Designing a minibinder against a DUF4430 domain-containing protein

The starting design is an 82-residue minibinder that lays two helices and their connecting loop against a DUF4430 domain-containing protein from Caerostris darwini.

Target sequence: MQLLKHLTFCAADETLAVLLKGDDFKVPVQLSVYVKQEIVLDRNWRLKMPANSSFYDAIETVKSLDTNLGVVYSVFEGKPYISSLSGLQDDLETGMYWFTYVRKQESQEVPTLIEQSPVDFMVQPNQELILWYRAAQWSDE

Starting binder: SAEEFKKQVKPAIIHLYVFAIMKRSYTKKEEEELRKRFIEFYKEIEKLLDKYIELKAKGEDASKVWEEIEKIFDEAEEVVNQ

In silico complex, binder last:
């Protein structure tokens, strides 16, 4: 019974995905920027992204919407990573860096760290994509 | 060009370090010690790059300075891959 229910669910999902192709089908995501000092939401954007968009594509969309945002990438192993945003730079002197995370939109869950480049992370509906300027998390704190 | 490369050294060294702290758990003391080593790595590379640019502008052989720069990048990579 559980296997049959699972197969039926999968078939319905595939059919729905095929039927929803077109210009009106967009992936709703939120892009948020947090600054460590108070864990304060600094900015967010609610976006409808094309199918097969990456986290990088979401950043570039926001960059085009706010030309003064000051997004700077560094390239590491041929792929872009955020190194500066809004005048806040990755900085060994202060020990403050940009990290990327994801969680369900409108959720209070602990966000999941994304270790890969934003170009390799494909967005899913109703995600909160997070850029967070913060210090490292230490194992003894 | 060497001038363009110079602008990328500090971000590259910093991002190599950021990868390390994303993948491993460090105590505060360990992270502070590693961070200080990485500050010395990029400062030394910047100093050597200034020397490299100066030698190239004079038409002098800068290959040994470049070899020193490469060794420091290799050392930084070894530190984070341990």
């Amino acid at each position: 019974m559980q296997l049959l229910k699972h197969l039926t669910f999968c078939a319905a999902d595939e059919t729905l995905a095929v039927l929803l192709k077109g210009d009106d089908f967009k992936v709703p995501v939120q892009l948020s920027v947090y600054v460590k000092q108070e864990i304060v939401l600094d900015r967010n954007w609610r976006l409808k992204m094309p199918a097969n968009s990456s986290f990088y594509d979401a950043i570039e969309t926001v960059k085009s919407l706010d030309t003064n945002l000051g997004v700077v990438y560094s390239v590491f192993e041929g792929k872009p990573y955020i190194s500066s945003l809004s005048g806040l730079q990755d900085d060994l002197e202060t020990g403050m860096y940009w990290f990327t995370y994801v969680r369900k939109q409108e959720s209070q869950e602990v966000p999941t760290l994304i270790e890969q480049s934003p170009v390799d992370f494909m967005v899913q509906p109703n995600q909160e994509l997070i850029l967070w300027y913060r210090a490292a998390q230490w194992s003894d704190e | 060009s060497a001038e363009e490369f110079k602008k990328q050294v500090k971000p590259a060294i910093i991002h190599l370090y950021v990868f390390a702290i994303m993948k491993r758990s460090y105590t505060k003391k360990e992270e502070e010690e590693l961070r200080k080593r990485f500050i010395e790595f990029y400062k030394e590379i910047e100093k050597l790059l200034d020397k490299y640019i100066e030698l190239k502008a004079k038409g002098e052989d800068a290959s040994k300075v470049w070899e020193e720069i490469e060794k420091i990048f290799d050392e930084a990579e070894e530190v984070v891959n341990q």

Helix 1 lies across the target's strand residues Phe76, Tyr81, Tyr97 and Phe99. The loop pairs with the backbone of target Ser139, and helix 2 meets target loops at Leu92, Glu93 and Trp138. All structures and binding changes here come from computation, with no measurement to confirm them. Each variant is made from, and compared with, the baseline, the best design so far.

1. Loop residue Tyr26 bonds through its backbone to target Ser139, and Tyr42 in helix 2 rests on target Leu92. What does Y26F/Y42R do? Affinity is expected to stay about level, so the baseline stands. Phe26 keeps the backbone bonds, suggesting the hydroxyl is dispensable. Arg42 leaves Leu92 and takes over binder Lys43's salt bridge to target Glu93.

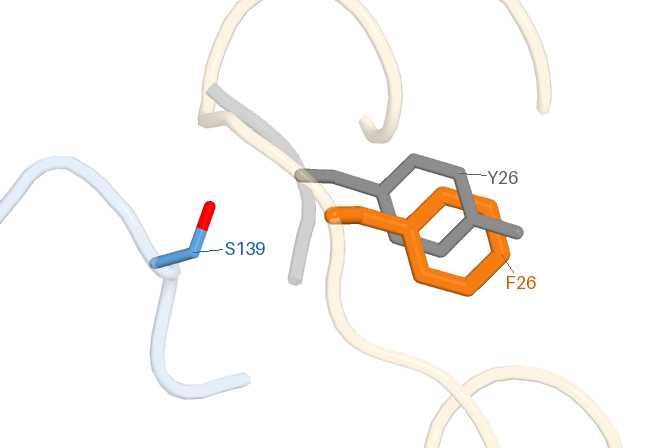
Y26F beside target Ser139, with the old side chain gray, the new one orange and the target blue. Throughout, dashed lines are the polar contacts of just the one model drawn; a bond that most other predictions lack is treated as absent in the text.

2. Ile21 in helix 1 contacts target Tyr97 and Phe99, Tyr26 pairs with target Ser139, and Arg35 in helix 2 bonds to target Leu92's backbone. How does I21M/Y26Q/R35Q fare? It is expected to reduce affinity sharply. No reliable bound arrangement emerges, so contacts cannot explain the result or single out a substitution.

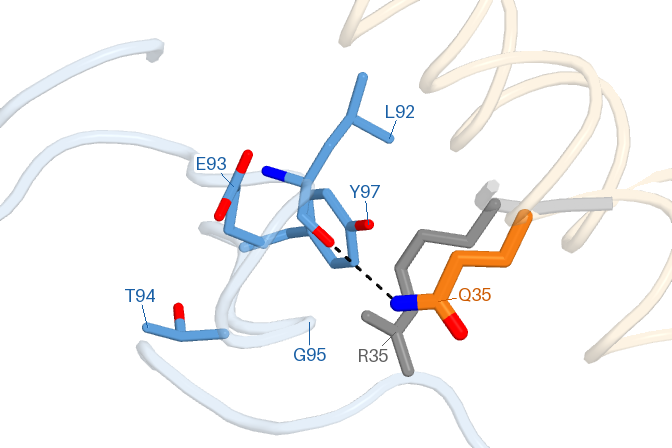
R35Q among target Leu92, Glu93, Gly95 and Tyr97.

3. What follows from I14F/M22Q/I39D? In helix 1, Ile14 meets target Asp90, Leu92 and Tyr97, and Met22 meets target Phe99, Leu113 and Glu115; Ile39 in helix 2 touches target Leu92 and Glu93. A large reduction in affinity is expected. The binder's placement becomes uncertain, though crowding by Phe14, lost hydrophobic contact at Gln22 or repulsion between Asp39 and target Glu93 could contribute.

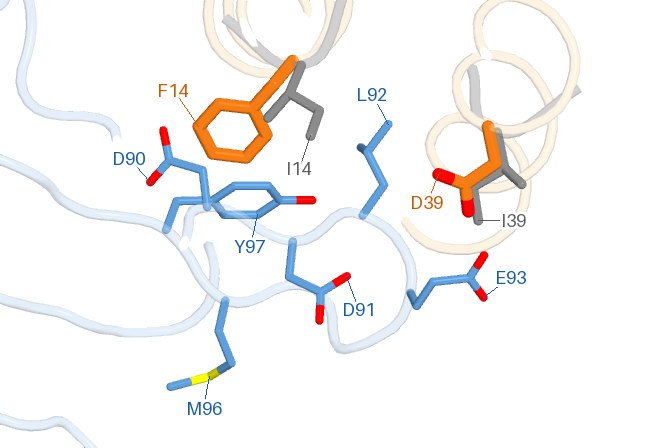
I14F/I39D overlaid on the baseline pose, near target Asp90, Leu92, Glu93 and Tyr97.

4. Met22 lies against target Phe99 and Leu113, neighboring Lys23 forms a salt bridge with target Glu115, and Glu31 in helix 2 hydrogen-bonds to target Trp138. What about M22Y/K23T/E31I? This variant is expected to reduce affinity. Tyr22 gains a bond to target Trp98's backbone and Ile31 contacts target Ala136 and Trp138, perhaps too little to repay the lost salt bridge and loosened loop contacts.

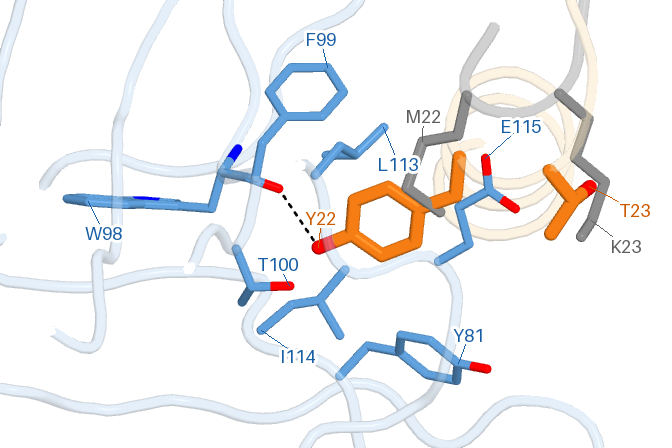
M22Y/K23T near target Trp98, Phe99, Leu113 and Glu115.

5. Loop residue Ser25 grazes target Ser139, while Glu31 leans on and bonds to target Trp138. What does S25P/E31G bring? It is expected to enhance affinity and becomes the baseline. Pro25 makes a backbone hydrogen bond to Ser139, and binder Ile21 and Tyr26 settle against Trp138, Ile21 leaving target Tyr97 and Phe99. Proline may stiffen the loop while glycine clears room for the tryptophan, but their effects are not separated.

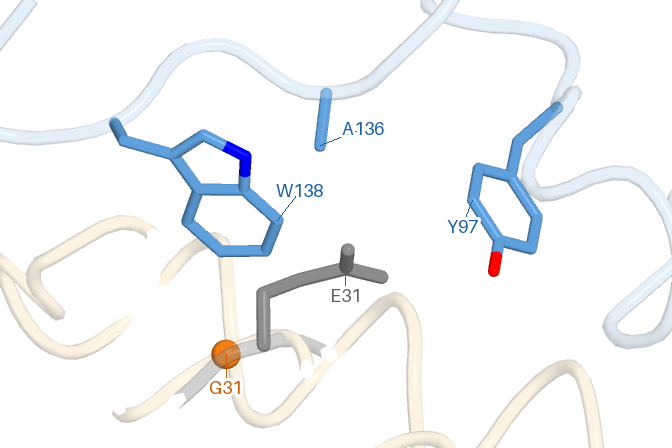
E31G beside target Tyr97, Ala136 and Trp138.

6. In helix 2, Lys28 lies along target Trp138, and Phe38 and Tyr42 cover target Leu92, with Tyr42 now also bonding to target Glu93. How does K28R/F38L/Y42K compare? Expected affinity is greatly reduced. Arg28 adds a salt bridge to target Glu141, but Leu38 and Lys42 make no lasting contact. Uncovering the hydrophobic Leu92 probably costs more than an exposed charge pair returns.

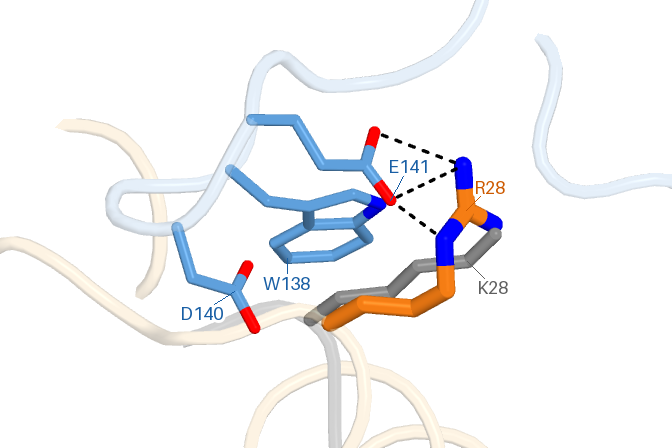
K28R with target Trp138, Asp140 and Glu141.

7. Tyr26 rests on target Trp138, Gly31 only brushes it, and Tyr42 meets target Leu92 and Glu93. What is the effect of Y26S/G31F/Y42I? Together they are expected to reduce affinity. Ser26 keeps its backbone bonds but gives up Trp138, which Phe31 now contacts, and Ile42 scarcely reaches Leu92. Binder Pro25 and Thr27 lose their bonds to target Ser139, possibly because bulk at 31 shifts the loop.

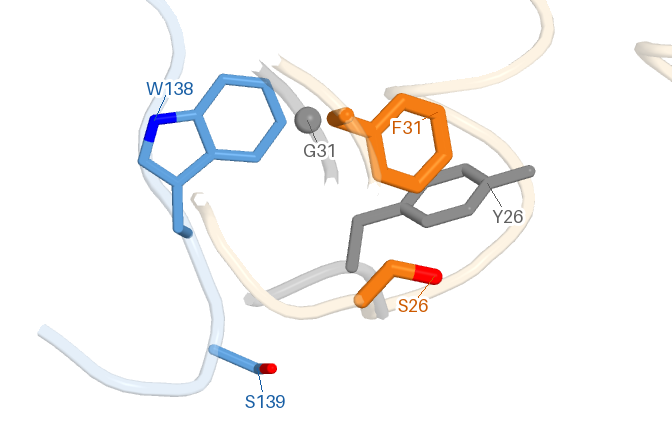
Y26S/G31F beside target Trp138 and Ser139.

8. With Ile21 against target Trp138, Phe38 against target Leu92, and Ile39 against target Leu92 and Glu93, what does I21E/F38V/I39E do? It is expected to reduce affinity severely, and the modelled complex is too uncertain to read. Charges at hydrophobic contacts, one beside the acidic Glu93, and loss of the Phe38 ring are all plausible causes.

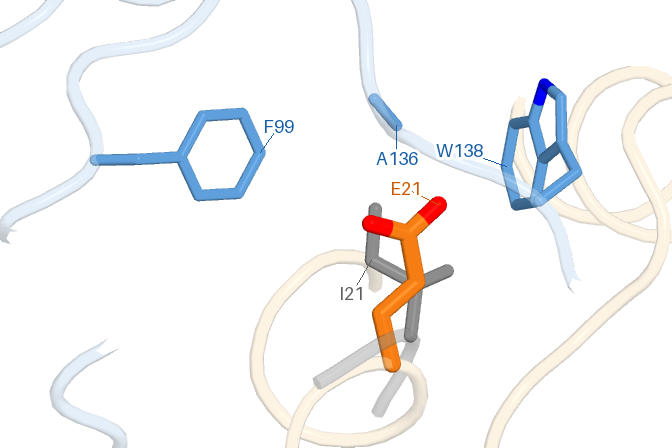
I21E overlaid on the baseline pose, near target Phe99, Ala136 and Trp138.

9. Ile14 sits among target Asp90, Leu92 and Tyr97, and Tyr26 meets target Trp138 and Ser139. Where does I14H/Y26L lead? Reduced affinity is expected. Leu26 preserves the tyrosine's contacts, whereas His14 trades Tyr97 for target Asp91, and binder Tyr42 loses Leu92. A polar ring may fit this site less well than isoleucine.

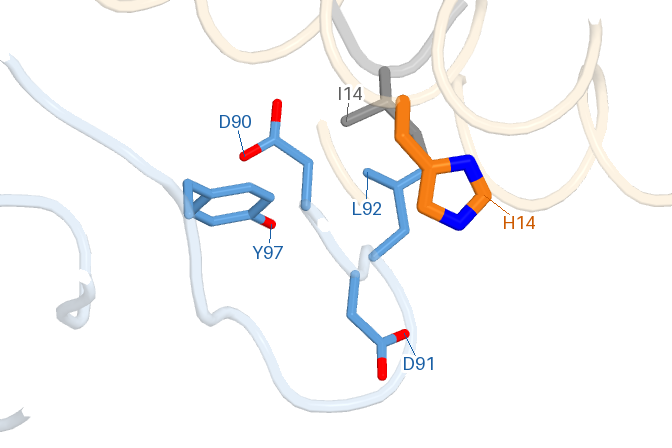
I14H among target Asp90, Asp91, Leu92 and Tyr97.

10. Phe19 in helix 1 touches target Phe76, loop residue Arg24 has no stable partner, and Gly31 skims target Trp138. What happens with F19I/R24K/G31P? The combination is expected to reduce affinity sharply. Ile19 contacts target Phe76 and Tyr81 and Lys24 stays free, but binder Pro25 and Tyr26 lose their bonds to target Ser139. Proline within helix 2 may distort the adjoining loop.

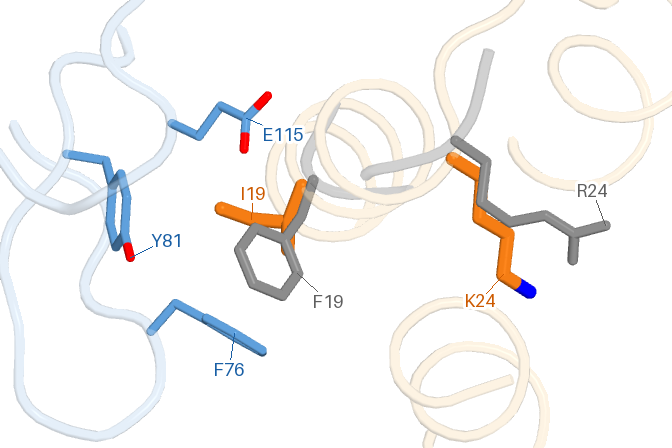
F19I/R24K with target Phe76, Tyr81 and Glu115.

11. How does F19K/Y26L turn out, replacing rings that touch target Phe76 and Trp138, respectively? Little change in affinity is expected, and the baseline is kept. Lys19 exchanges Phe76 for a salt bridge with target Glu77, apparently a fair trade, while Leu26 retains the tyrosine's contacts. This makes I14H the likelier cause in variant 9.

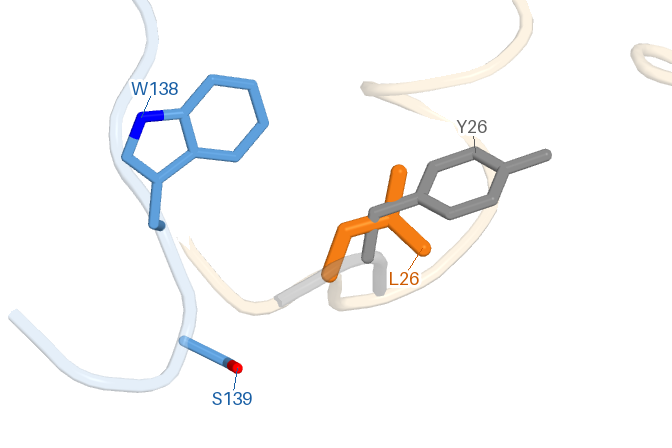
Y26L beside target Trp138 and Ser139.

12. In helix 1, Pro11 just reaches target Ser74, Ala12 has no consistent contact, and Val18 meets target Tyr97. What comes of P11N/A12L/V18I? It is expected to enhance affinity and is carried forward as the baseline. Asn11 lies against Ser74, Leu12 reaches target Phe76, and Ile18 adds target Asp90. Larger hydrophobic side chains probably fill space, and removing proline may steady the helix, though no substitution is tested alone.

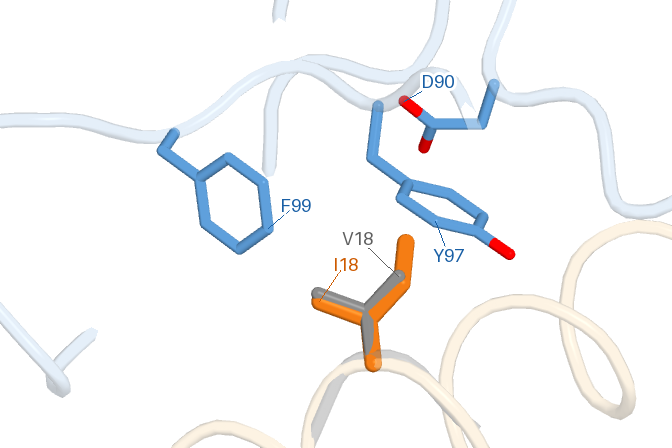
V18I among target Asp90, Tyr97 and Phe99.

13. Tyr26 and Lys28 both lie against target Trp138, their backbones bonding to target Ser139 and Asp140, respectively. What does Y26Q/K28D change? A steep reduction in affinity is expected. Those contacts persist, and Asp28 even hydrogen-bonds to Trp138, but it sits close to target Glu141. Repulsion there may explain why binder Pro25 and Thr27 lose their bonds to Ser139.

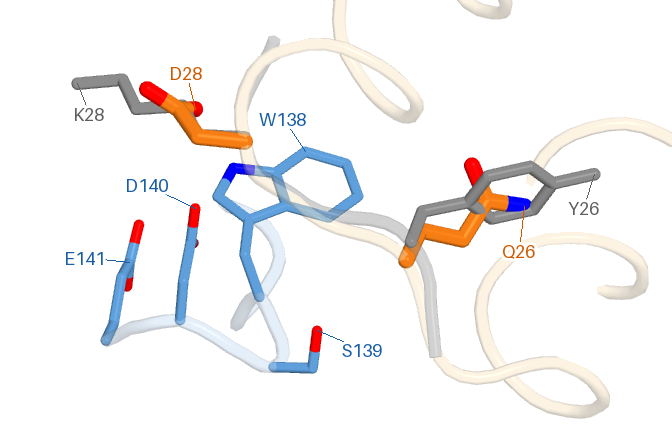
Y26Q/K28D with target Trp138, Ser139, Asp140 and Glu141.

14. His15 in helix 1 contacts target Phe76 and Tyr81, Pro25 bonds to target Ser139, and Ile39 touches target Leu92 and Glu93. How does H15L/P25T/I39N fare? Expected affinity is essentially unchanged, so it is not adopted. Leu15 keeps both rings, Thr25 touches Ser139 and Asn39 retains Leu92. A new salt bridge from binder Lys28 to target Glu141 may offset the one binder Lys23 loses.

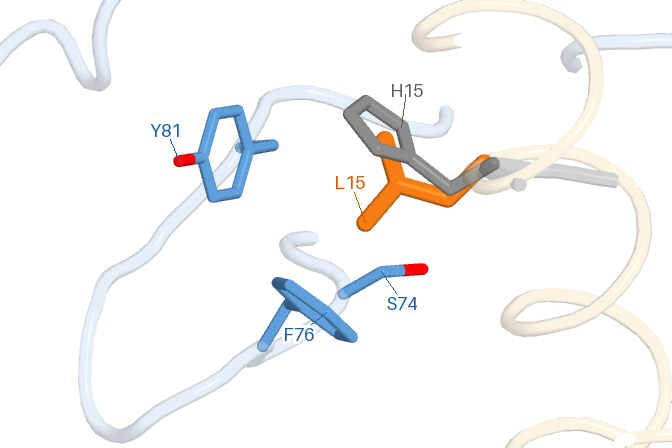
H15L near target Ser74, Phe76 and Tyr81.

15. Tyr17 in helix 1 spans target Leu92 and Tyr97, Gly31 grazes target Trp138, and Arg35 bonds to the target backbone at Leu92 and Glu93. What results from Y17I/G31H/R35A? It is expected to reduce affinity. His31 bonds to Tyr97 and contacts Trp138, but binder Ile21 loses that tryptophan. Ile17 and Ala35 touch only Leu92, so the missing ring and arginine bonds may outweigh the gains.

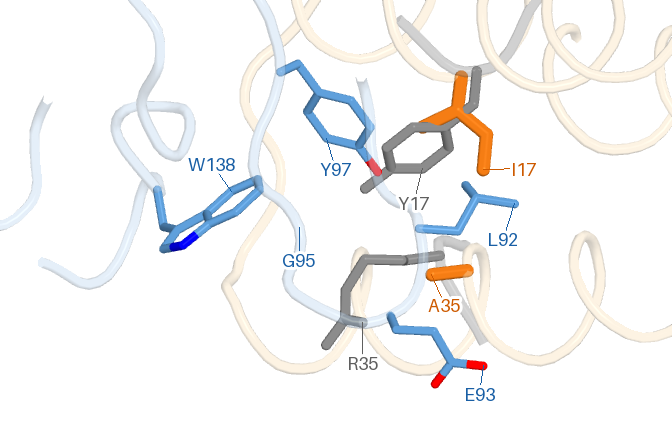
Y17I/R35A with target Leu92, Glu93, Tyr97 and Trp138.

16. Asn11 touches target Ser74, Tyr17 covers target Leu92 and Tyr97, and Tyr26 leans on target Trp138. What about N11E/Y17Q/Y26H? A reduction in affinity is expected. Each new residue keeps those partners, and Gln17 hydrogen-bonds to Tyr97, but binder Leu12, Ile21 and Lys23 part from target Phe76, Trp138 and Glu115, respectively. More polar side chains may cover this hydrophobic surface less well.

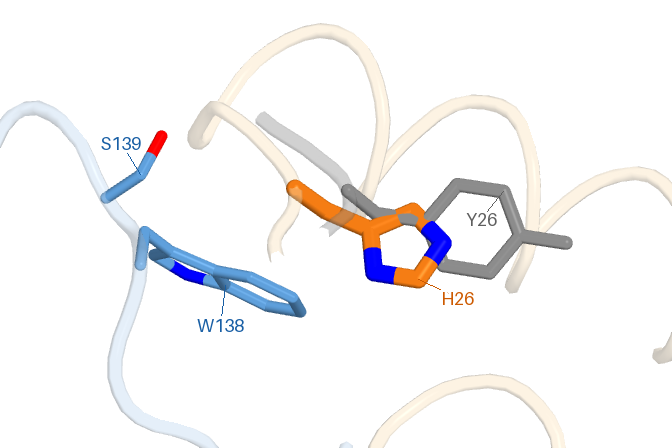
Y26H beside target Trp138 and Ser139.

The best design overall is variant 12, carrying P11N/A12L/V18I/S25P/E31G. Its interface is modelled with confidence, and these substitutions are expected to enhance affinity greatly over the start.

Final binder: SAEEFKKQVKNLIIHLYIFAIMKRPYTKKEGEELRKRFIEFYKEIEKLLDKYIELKAKGEDASKVWEEIEKIFDEAEEVVNQ

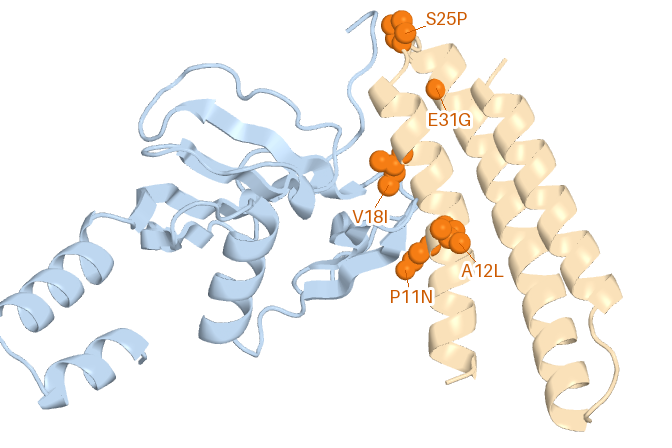
The final complex, with the target pale blue, the binder pale orange and side chains that differ from the start as orange spheres.

The predictions favor a binder whose first helix offers a broad hydrophobic face: Leu12 and Leu16 join His15 at target Phe76, Ile14, Tyr17 and Ile18 surround target Tyr97, and Met22 meets target Phe99 and Leu113. They favor a loop whose backbone pairs with target Ser139, with an aromatic residue or leucine at 26, and Pro25 together with Gly31 near target Trp138. On helix 2, they favor Phe38's ring over target Leu92, Arg35 bonding to the backbone there, and lysine at 28. Binder positions 15, 19 and 42 tolerate some change.

Because substitutions are tested in groups, the cautions are inferences: avoid acidic residues at binder positions 28 and 39, which face target glutamates, polar replacements at 14, 17 and 21, smaller side chains at 35 and 38, and bulk or proline at 31.